Designing a minibinder against an ArsR family regulator

The starting design was an 85-residue minibinder that lay with two helices against a mostly helical surface of its target, an ArsR family transcriptional regulator from Planctomycetota. All structures here were predicted, and every verdict on binding was computed from them rather than measured.

Target sequence: MAMPAYPDVFLALAEPLRREILELLGRRGRMGVTAIVETLRRPQPTVSKHLGVLRRTGLVSVAKLGRQRVYAVEAAPLRAVHDWTLMFERFWDHKLDRIQARAERAARADSGEPAAPTRRDIKRRERDGRS

Starting design: NEFRFAGKTFKPRNRREVEEALRYMRRHRRKVRRPLKALGLSSSEIRRIMEALKAAYKILLLIYLRENGLDGIELSDEDFDEEED

Backbone model:
Amino acid sequence: MAMPAYPDVFLALAEPLRREILELLGRRGRMGVTAIVETLRRPQPTVSKHLGVLRRTGLVSVAKLGRQRVYAVEAAPLRAVHDWTLMFERFWDHKLDRIQARAERAARADSGEPAAPTRRDIKRRERDGRS
Amino acid sequence: NEFRFAGKTFKPRNRREVEEALRYMRRHRRKVRRPLKALGLSSSEIRRIMEALKAAYKILLLIYLRENGLDGIELSDEDFDEEED
Repeated sequence: MAMPAYPDVFLALAEPLRREILELLGRRGRMGVTAIVETLRRPQPTVSKHLGVLRRTGLVSVAKLGRQRVYAVEAAPLRAVHDWTLMFERFWDHKLDRIQARAERAARADSGEPAAPTRRDIKRRERDGRS
Repeated sequence: NEFRFAGKTFKPRNRREVEEALRYMRRHRRKVRRPLKALGLSSSEIRRIMEALKAAYKILLLIYLRENGLDGIELSDEDFDEEED
């Protein structure tokens, strides 16, 4: 099986701090930069840089809430990870089907089950079919 | 208002049903890891892929839990680690 191409979301998820930001937003919902910085205890320039990467990859969206901008995680691009993994599910299902078919053929060939020379007892002996 | 994972749909309503979904997700991640090993990827490459998968599924489940009033259920990275065979 050839290795499928990585979705861009895998590259965004390779950085631990970006994962922490996304997990926080997933748990808490919308947050402004200051709240994210305070919760994660990371320098604001670093958090802002990673939010930029997440925004460019579509993993977060930005909206204005009053005077501040708030970020939210977008679930749709994360579904590319899900779709990518389904390729491996189909790989295993196909491989297991071939293994099982091979085992069933081998078992059938080895059984050598004898024919059951059974004749139906067709003599329905009522006393006398003169009824 | 549902959570989809590996072709299966979940609507967990409590901690026990979340645990059931986590068990299914752990089994699925193992199904991904084994083909990667068979393809000859290095341990570091496989680790990076498996960490990204774990993160994606954790984030999706966190979104579901919050949107459905189950955000009191805490998740950790260990909840998504596959069992060794």

Helix 2 made most of the contacts. Its I49, L53, I59, L60 and I63 followed a largely hydrophobic stretch including target F10, L22, V73, L78 and W84, while K58 formed a salt bridge with target E23. On helix 1, V32, P35 and L36 covered the aromatic patch at target F88 and W92. Throughout, residues not marked as the target's belong to the binder.

1. The first round combined H28Q in helix 1 with L60Q in helix 2, and the predicted effect was neutral. Q28 lost histidine's hydrogen bond to target E89, though K31 moved against that residue. Polar Q60 still met target L78 but left target A75. The starting sequence remained the working design.

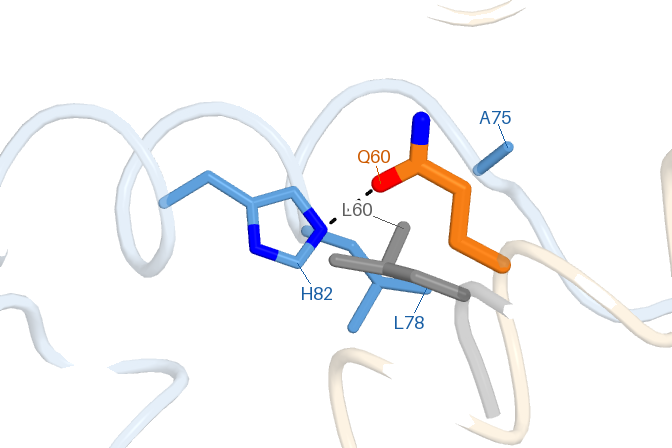
L60Q beside target A75, L78 and H82, with the old side chain gray, the new one orange and target residues blue. Here and below, any dashes link polar atoms that lie close in one sampled model; only those that persist from model to model count as bonds in the text.

2. K58H and I59F, both in helix 2, were predicted to be very harmful. K58 had paired with target E23, and I59 had nestled against target L22, E23 and L78. The mutant could not be placed reliably, so lost charge pairing and crowding by the ring were only possible explanations.

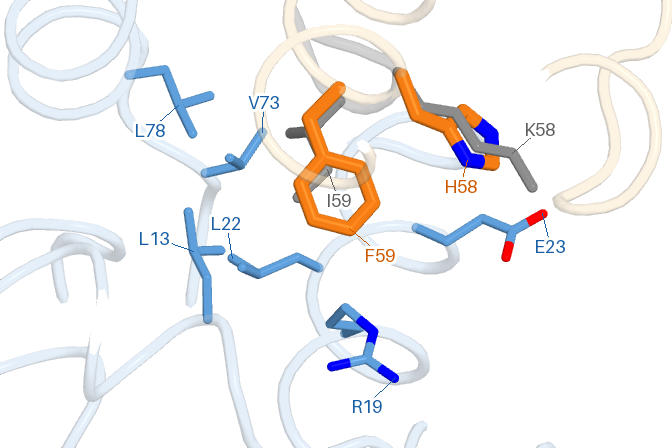
I59F and K58H near target L22, E23 and L78.

3. L53F in helix 2 and the loop mutation E74K were predicted to be harmless, but were not kept. Phenylalanine retained target V81 and T85 while ceding target F10 to I49, perhaps an even trade. Position 74 made no lasting contact with either charge.

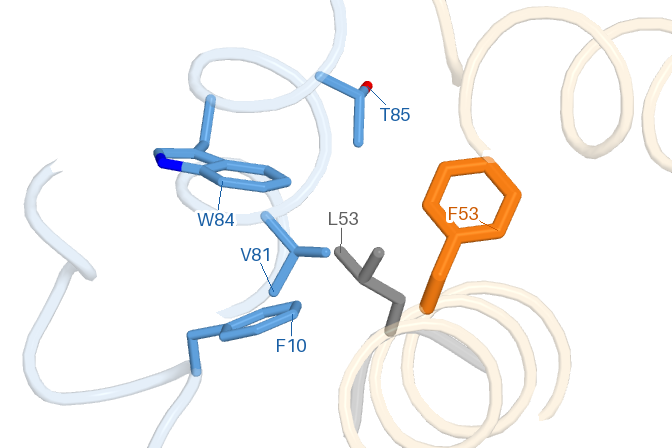
L53F among target F10, V81, W84 and T85.

4. Two loop mutations, G7S and D71E, had a neutral predicted effect. G7 had grazed target H82 and L86, whereas serine hydrogen-bonded to target E89. Position 71 stayed off the interface. The new bond brought no evident benefit, and the working design was unchanged.

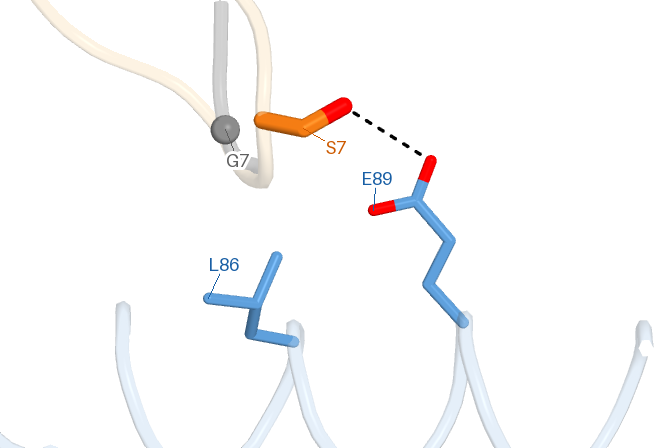
G7S with target L86 and E89.

5. For L41F in a loop and L53V in helix 2, the predicted effect was positive. Both sites gave up contacts: F41 left target M3, and V53 kept only target T85. However, A56 reached target L78, F5 met target H82, and E51 formed a salt bridge with target R19. The smaller valine may have let helix 2 settle better. Both mutations entered the working design.

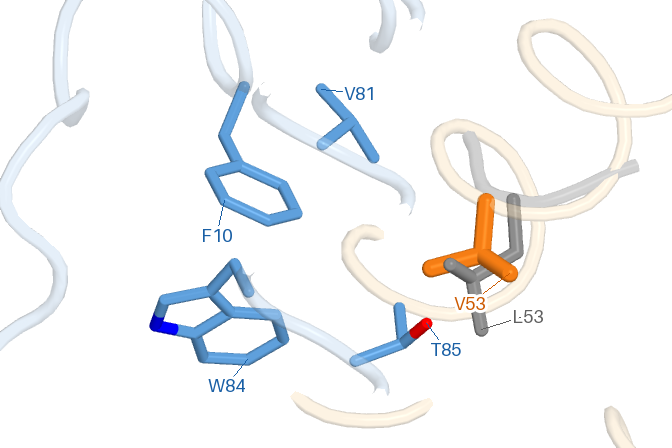
L53V facing target F10, V81, W84 and T85.

6. The loop mutations K11R and F41L were predicted to be harmless. Leucine regained target M3, position 11 stayed uninvolved, and a salt bridge from K31 to target E89 appeared as that of E51 disappeared. Since reverting position 41 cost little, L53V seemed the likelier source of the previous gain. The working design kept K11 and F41.

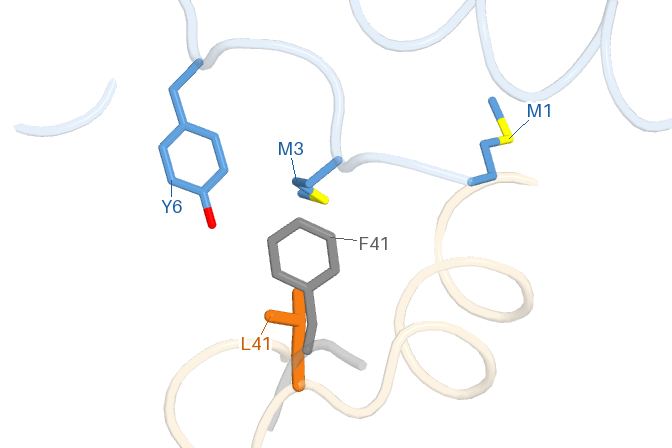
F41L near target M1, M3 and Y6.

7. L36F in helix 1 with R48L in helix 2 had a negative predicted effect. F36 touched target W84 as well as F88, but L48 lost arginine's contact with target A14. The E51 salt bridge and the hydrogen bonds from H28 and Y57 to target T85 also vanished, plausibly outweighing the added aromatic packing.

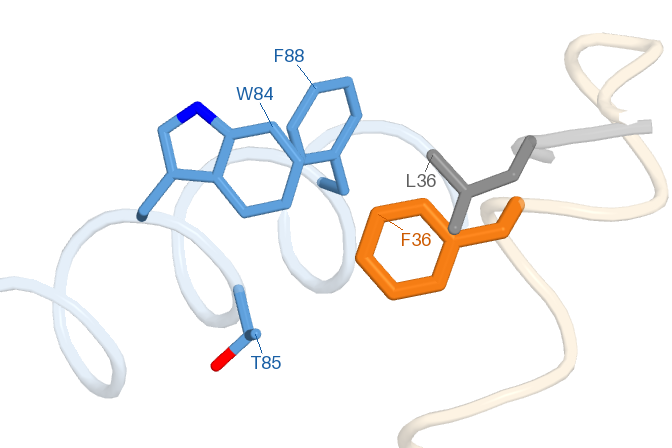
L36F against target W84, T85 and F88.

8. V32I in helix 1 and L62D in helix 2 were predicted to be harmful. Isoleucine kept valine's partners, target T85 and F88. Position 62 switched from target E23 to R27, and the E51 salt bridge was lost. Aspartate may have been repelled by the acidic target E23.

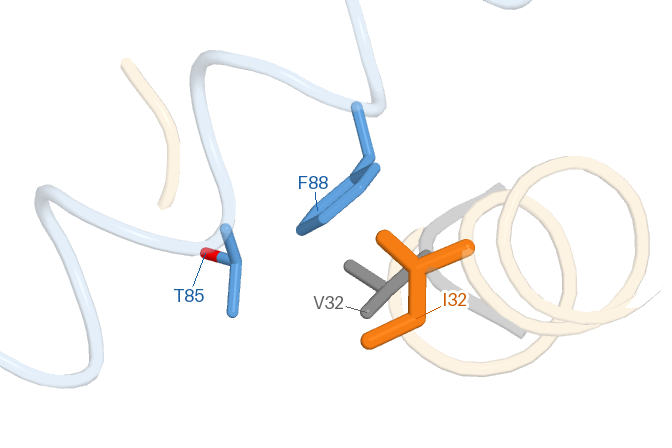
V32I by target T85 and F88, with the old binder laid onto the new pose.

9. The predicted effect of L36T in helix 1 plus L60Q in helix 2 was negative. The shorter threonine hardly reached target F88, and glutamine held target L78 but released A75 and R79. Thinner hydrophobic packing was a likely cause, although L60Q had been tolerated in round 1 in different company.

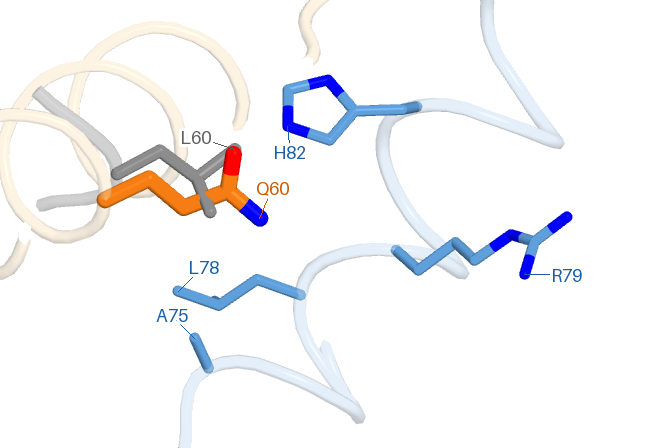
L60Q alongside target A75, L78, R79 and H82.

10. F5Y in strand 1 and R34N in helix 1 were predicted to be harmful. Position 34 only brushed target W92 before and after. Tyrosine drew back from target H82, and neighbouring A6 lost its backbone hydrogen bond to that residue, suggesting that the added hydroxyl fitted poorly.

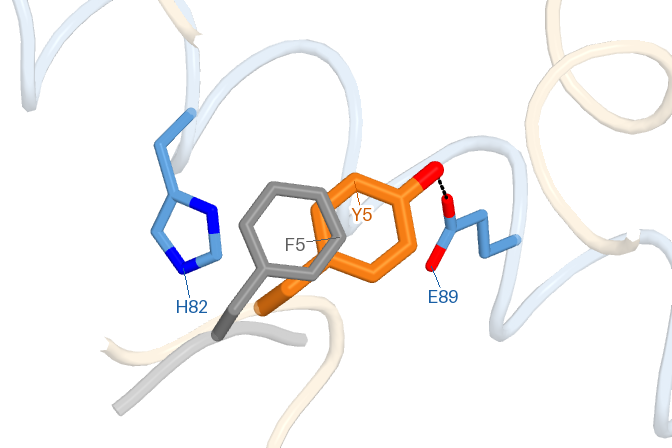
F5Y next to target H82 and E89.

11. P35A in helix 1 and Y57S in helix 2 gave a neutral predicted effect and were not adopted. Alanine preserved proline's packing with target F88 and W92. Serine lost tyrosine's contact with target H82 and hydrogen bond to target T85, perhaps offset by new contacts from I49 and L62.

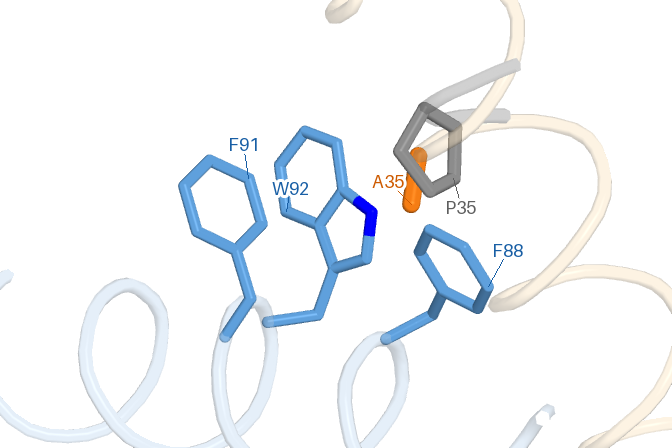
P35A beside target F88, F91 and W92.

12. Paired with the loop mutation P12I, P35A was again predicted to be harmless. Position 12 lay outside the interface, while A35 and L39 both picked up target F91. Wider coverage of this aromatic patch brought no clear advantage, so the working design stood.

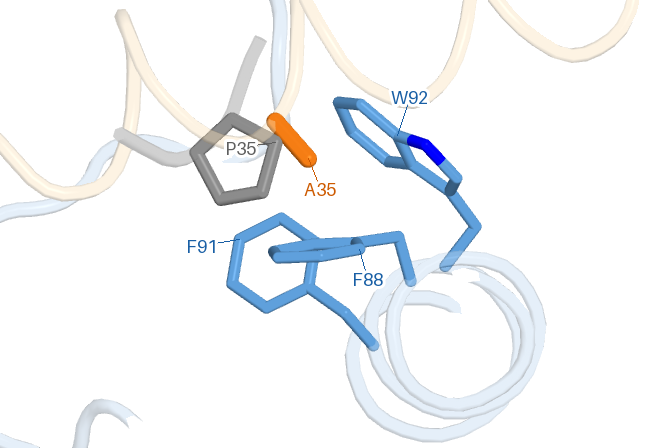
P35A with the rings of target F88, F91 and W92.

13. H28Q and P35G, both in helix 1, were predicted to be helpful. H28 had hydrogen-bonded to target T85, whereas glutamine bonded to target E89, a natural acceptor for its amide. Glycine surrendered most of proline's packing, and Y57 settled against target T85. Removing proline may have let the helix adjust, but neither mutation was tested alone. Both were carried forward.

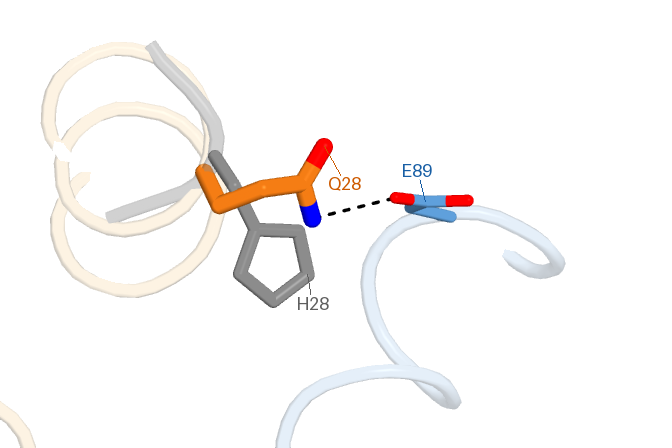
H28Q and target E89, with the old binder laid onto the new pose.

14. G35Y in helix 1 and I59Y in helix 2 had a strongly negative predicted effect. Y35 rested on target F88, and Y59 kept isoleucine's partners while hydrogen-bonding to the backbone of target R19. Yet the binder shifted, and K31, Y57 and L62 lost packing. As in round 2, a ring at 59 may have been too bulky.

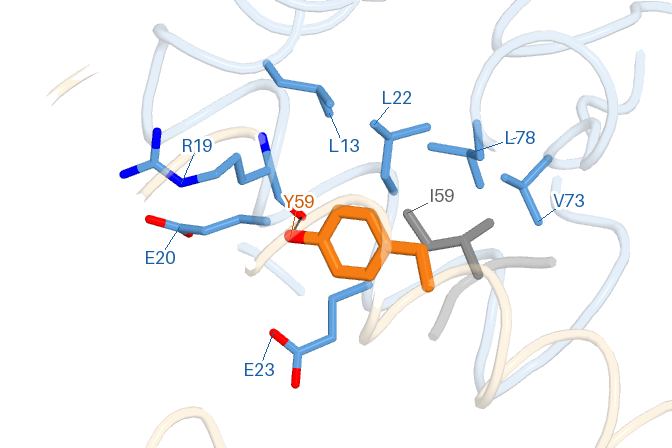
I59Y among target R19, L22, E23 and L78.

15. Combining F5Y in strand 1 with Y57S in helix 2 was predicted to be harmful. Y5 stayed on target H82, but serine lost target H82 and T85. The binder moved, and V32 left target F88. Because round 11 had tolerated Y57S, the cost may have come from F5Y or from the changed background.

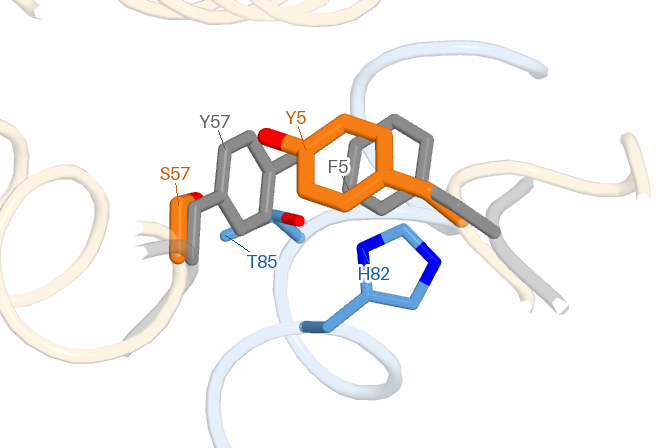
Y57S and F5Y around target H82 and T85.

16. With F41V in the loop and L62Y in helix 2, the predicted effect was negative. F41 touched target M3 in this working design, and the smaller valine did not. Tyrosine exchanged target E23 for G26 and R27, possibly displacing R66, which lost its own contact with target R27.

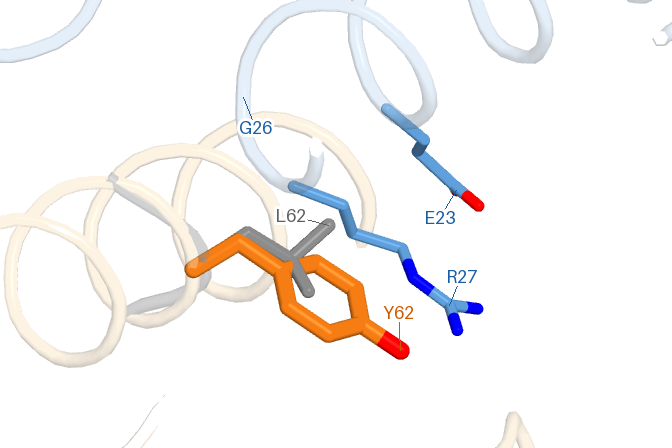
L62Y near target E23, G26 and R27.

17. F41M in the loop and I63R in helix 2 were predicted to be harmful. Methionine maintained the contact with target M3, but arginine only skimmed target V73, where isoleucine had fitted. The binder shifted and lost the E51 salt bridge. A long, charged side chain probably suited this nonpolar spot poorly.

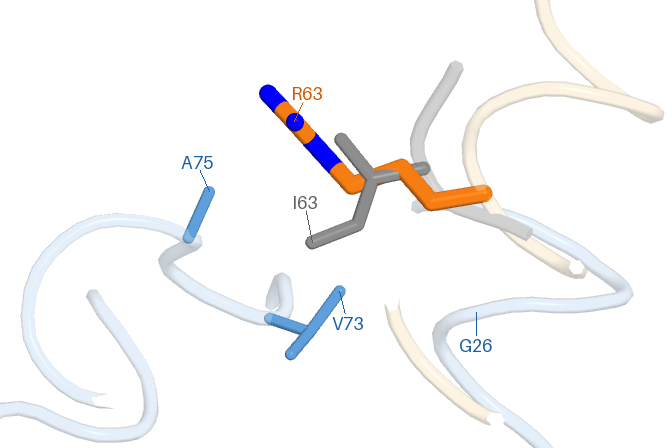
I63R by target G26, V73 and A75.

18. F5Y in strand 1 with A38E in helix 1 had a negative predicted effect. Y5 retained target H82, and glutamate reached target W92, which alanine had not. Y57 lost its packing against target T85, but the contacts did not clearly explain the result.

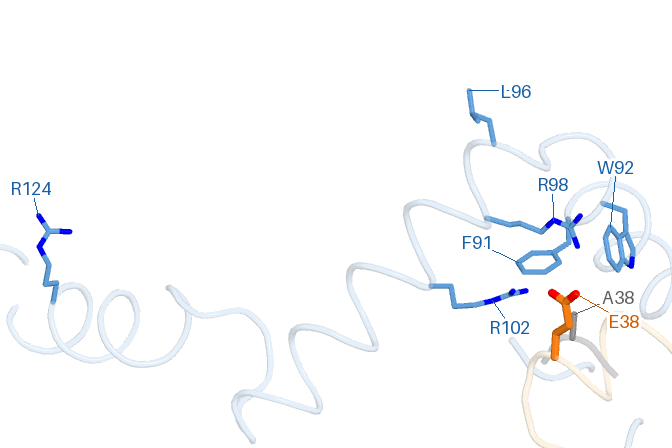
A38E with target F91, W92, L96 and R98.

The best design came from round 13 and carried H28Q, P35G, L41F and L53V. It was predicted to bind far better than the start, with a confidently modelled interface.

Final design: NEFRFAGKTFKPRNRREVEEALRYMRRQRRKVRRGLKALGFSSSEIRRIMEAVKAAYKILLLIYLRENGLDGIELSDEDFDEEED

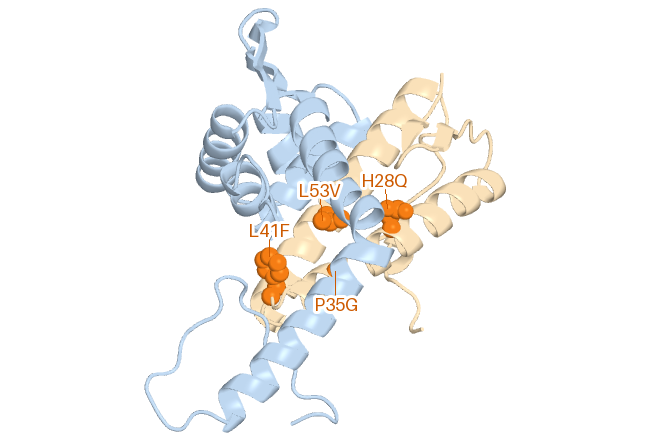
The final complex, with the target pale blue, the binder pale orange and side chains that differ from the start as orange spheres.

The predictions favored an aliphatic face on helix 2: small A52, V53 and A56, followed by I59, L60 and I63 against target L22, V73, A75 and L78. Basic K58 paired with target E23, acidic E51 paired with target R19, and R66 bonded to the backbone of target G26. On helix 1, they favored hydrophobic V32 and L36 against target F88, and Q28 bonded to target E89 when accompanied by G35. Aromatic F5 and Y57 met target H82, though Y57 was once dispensable.

The mutations to avoid, all inferred from paired changes, were rings at 59, arginine at 63, aspartate or tyrosine at 62, phenylalanine or threonine at 36, and tyrosine at 5. Overall, the predictions favored side chains that fitted without disturbing their neighbours over those that simply reached more of the target.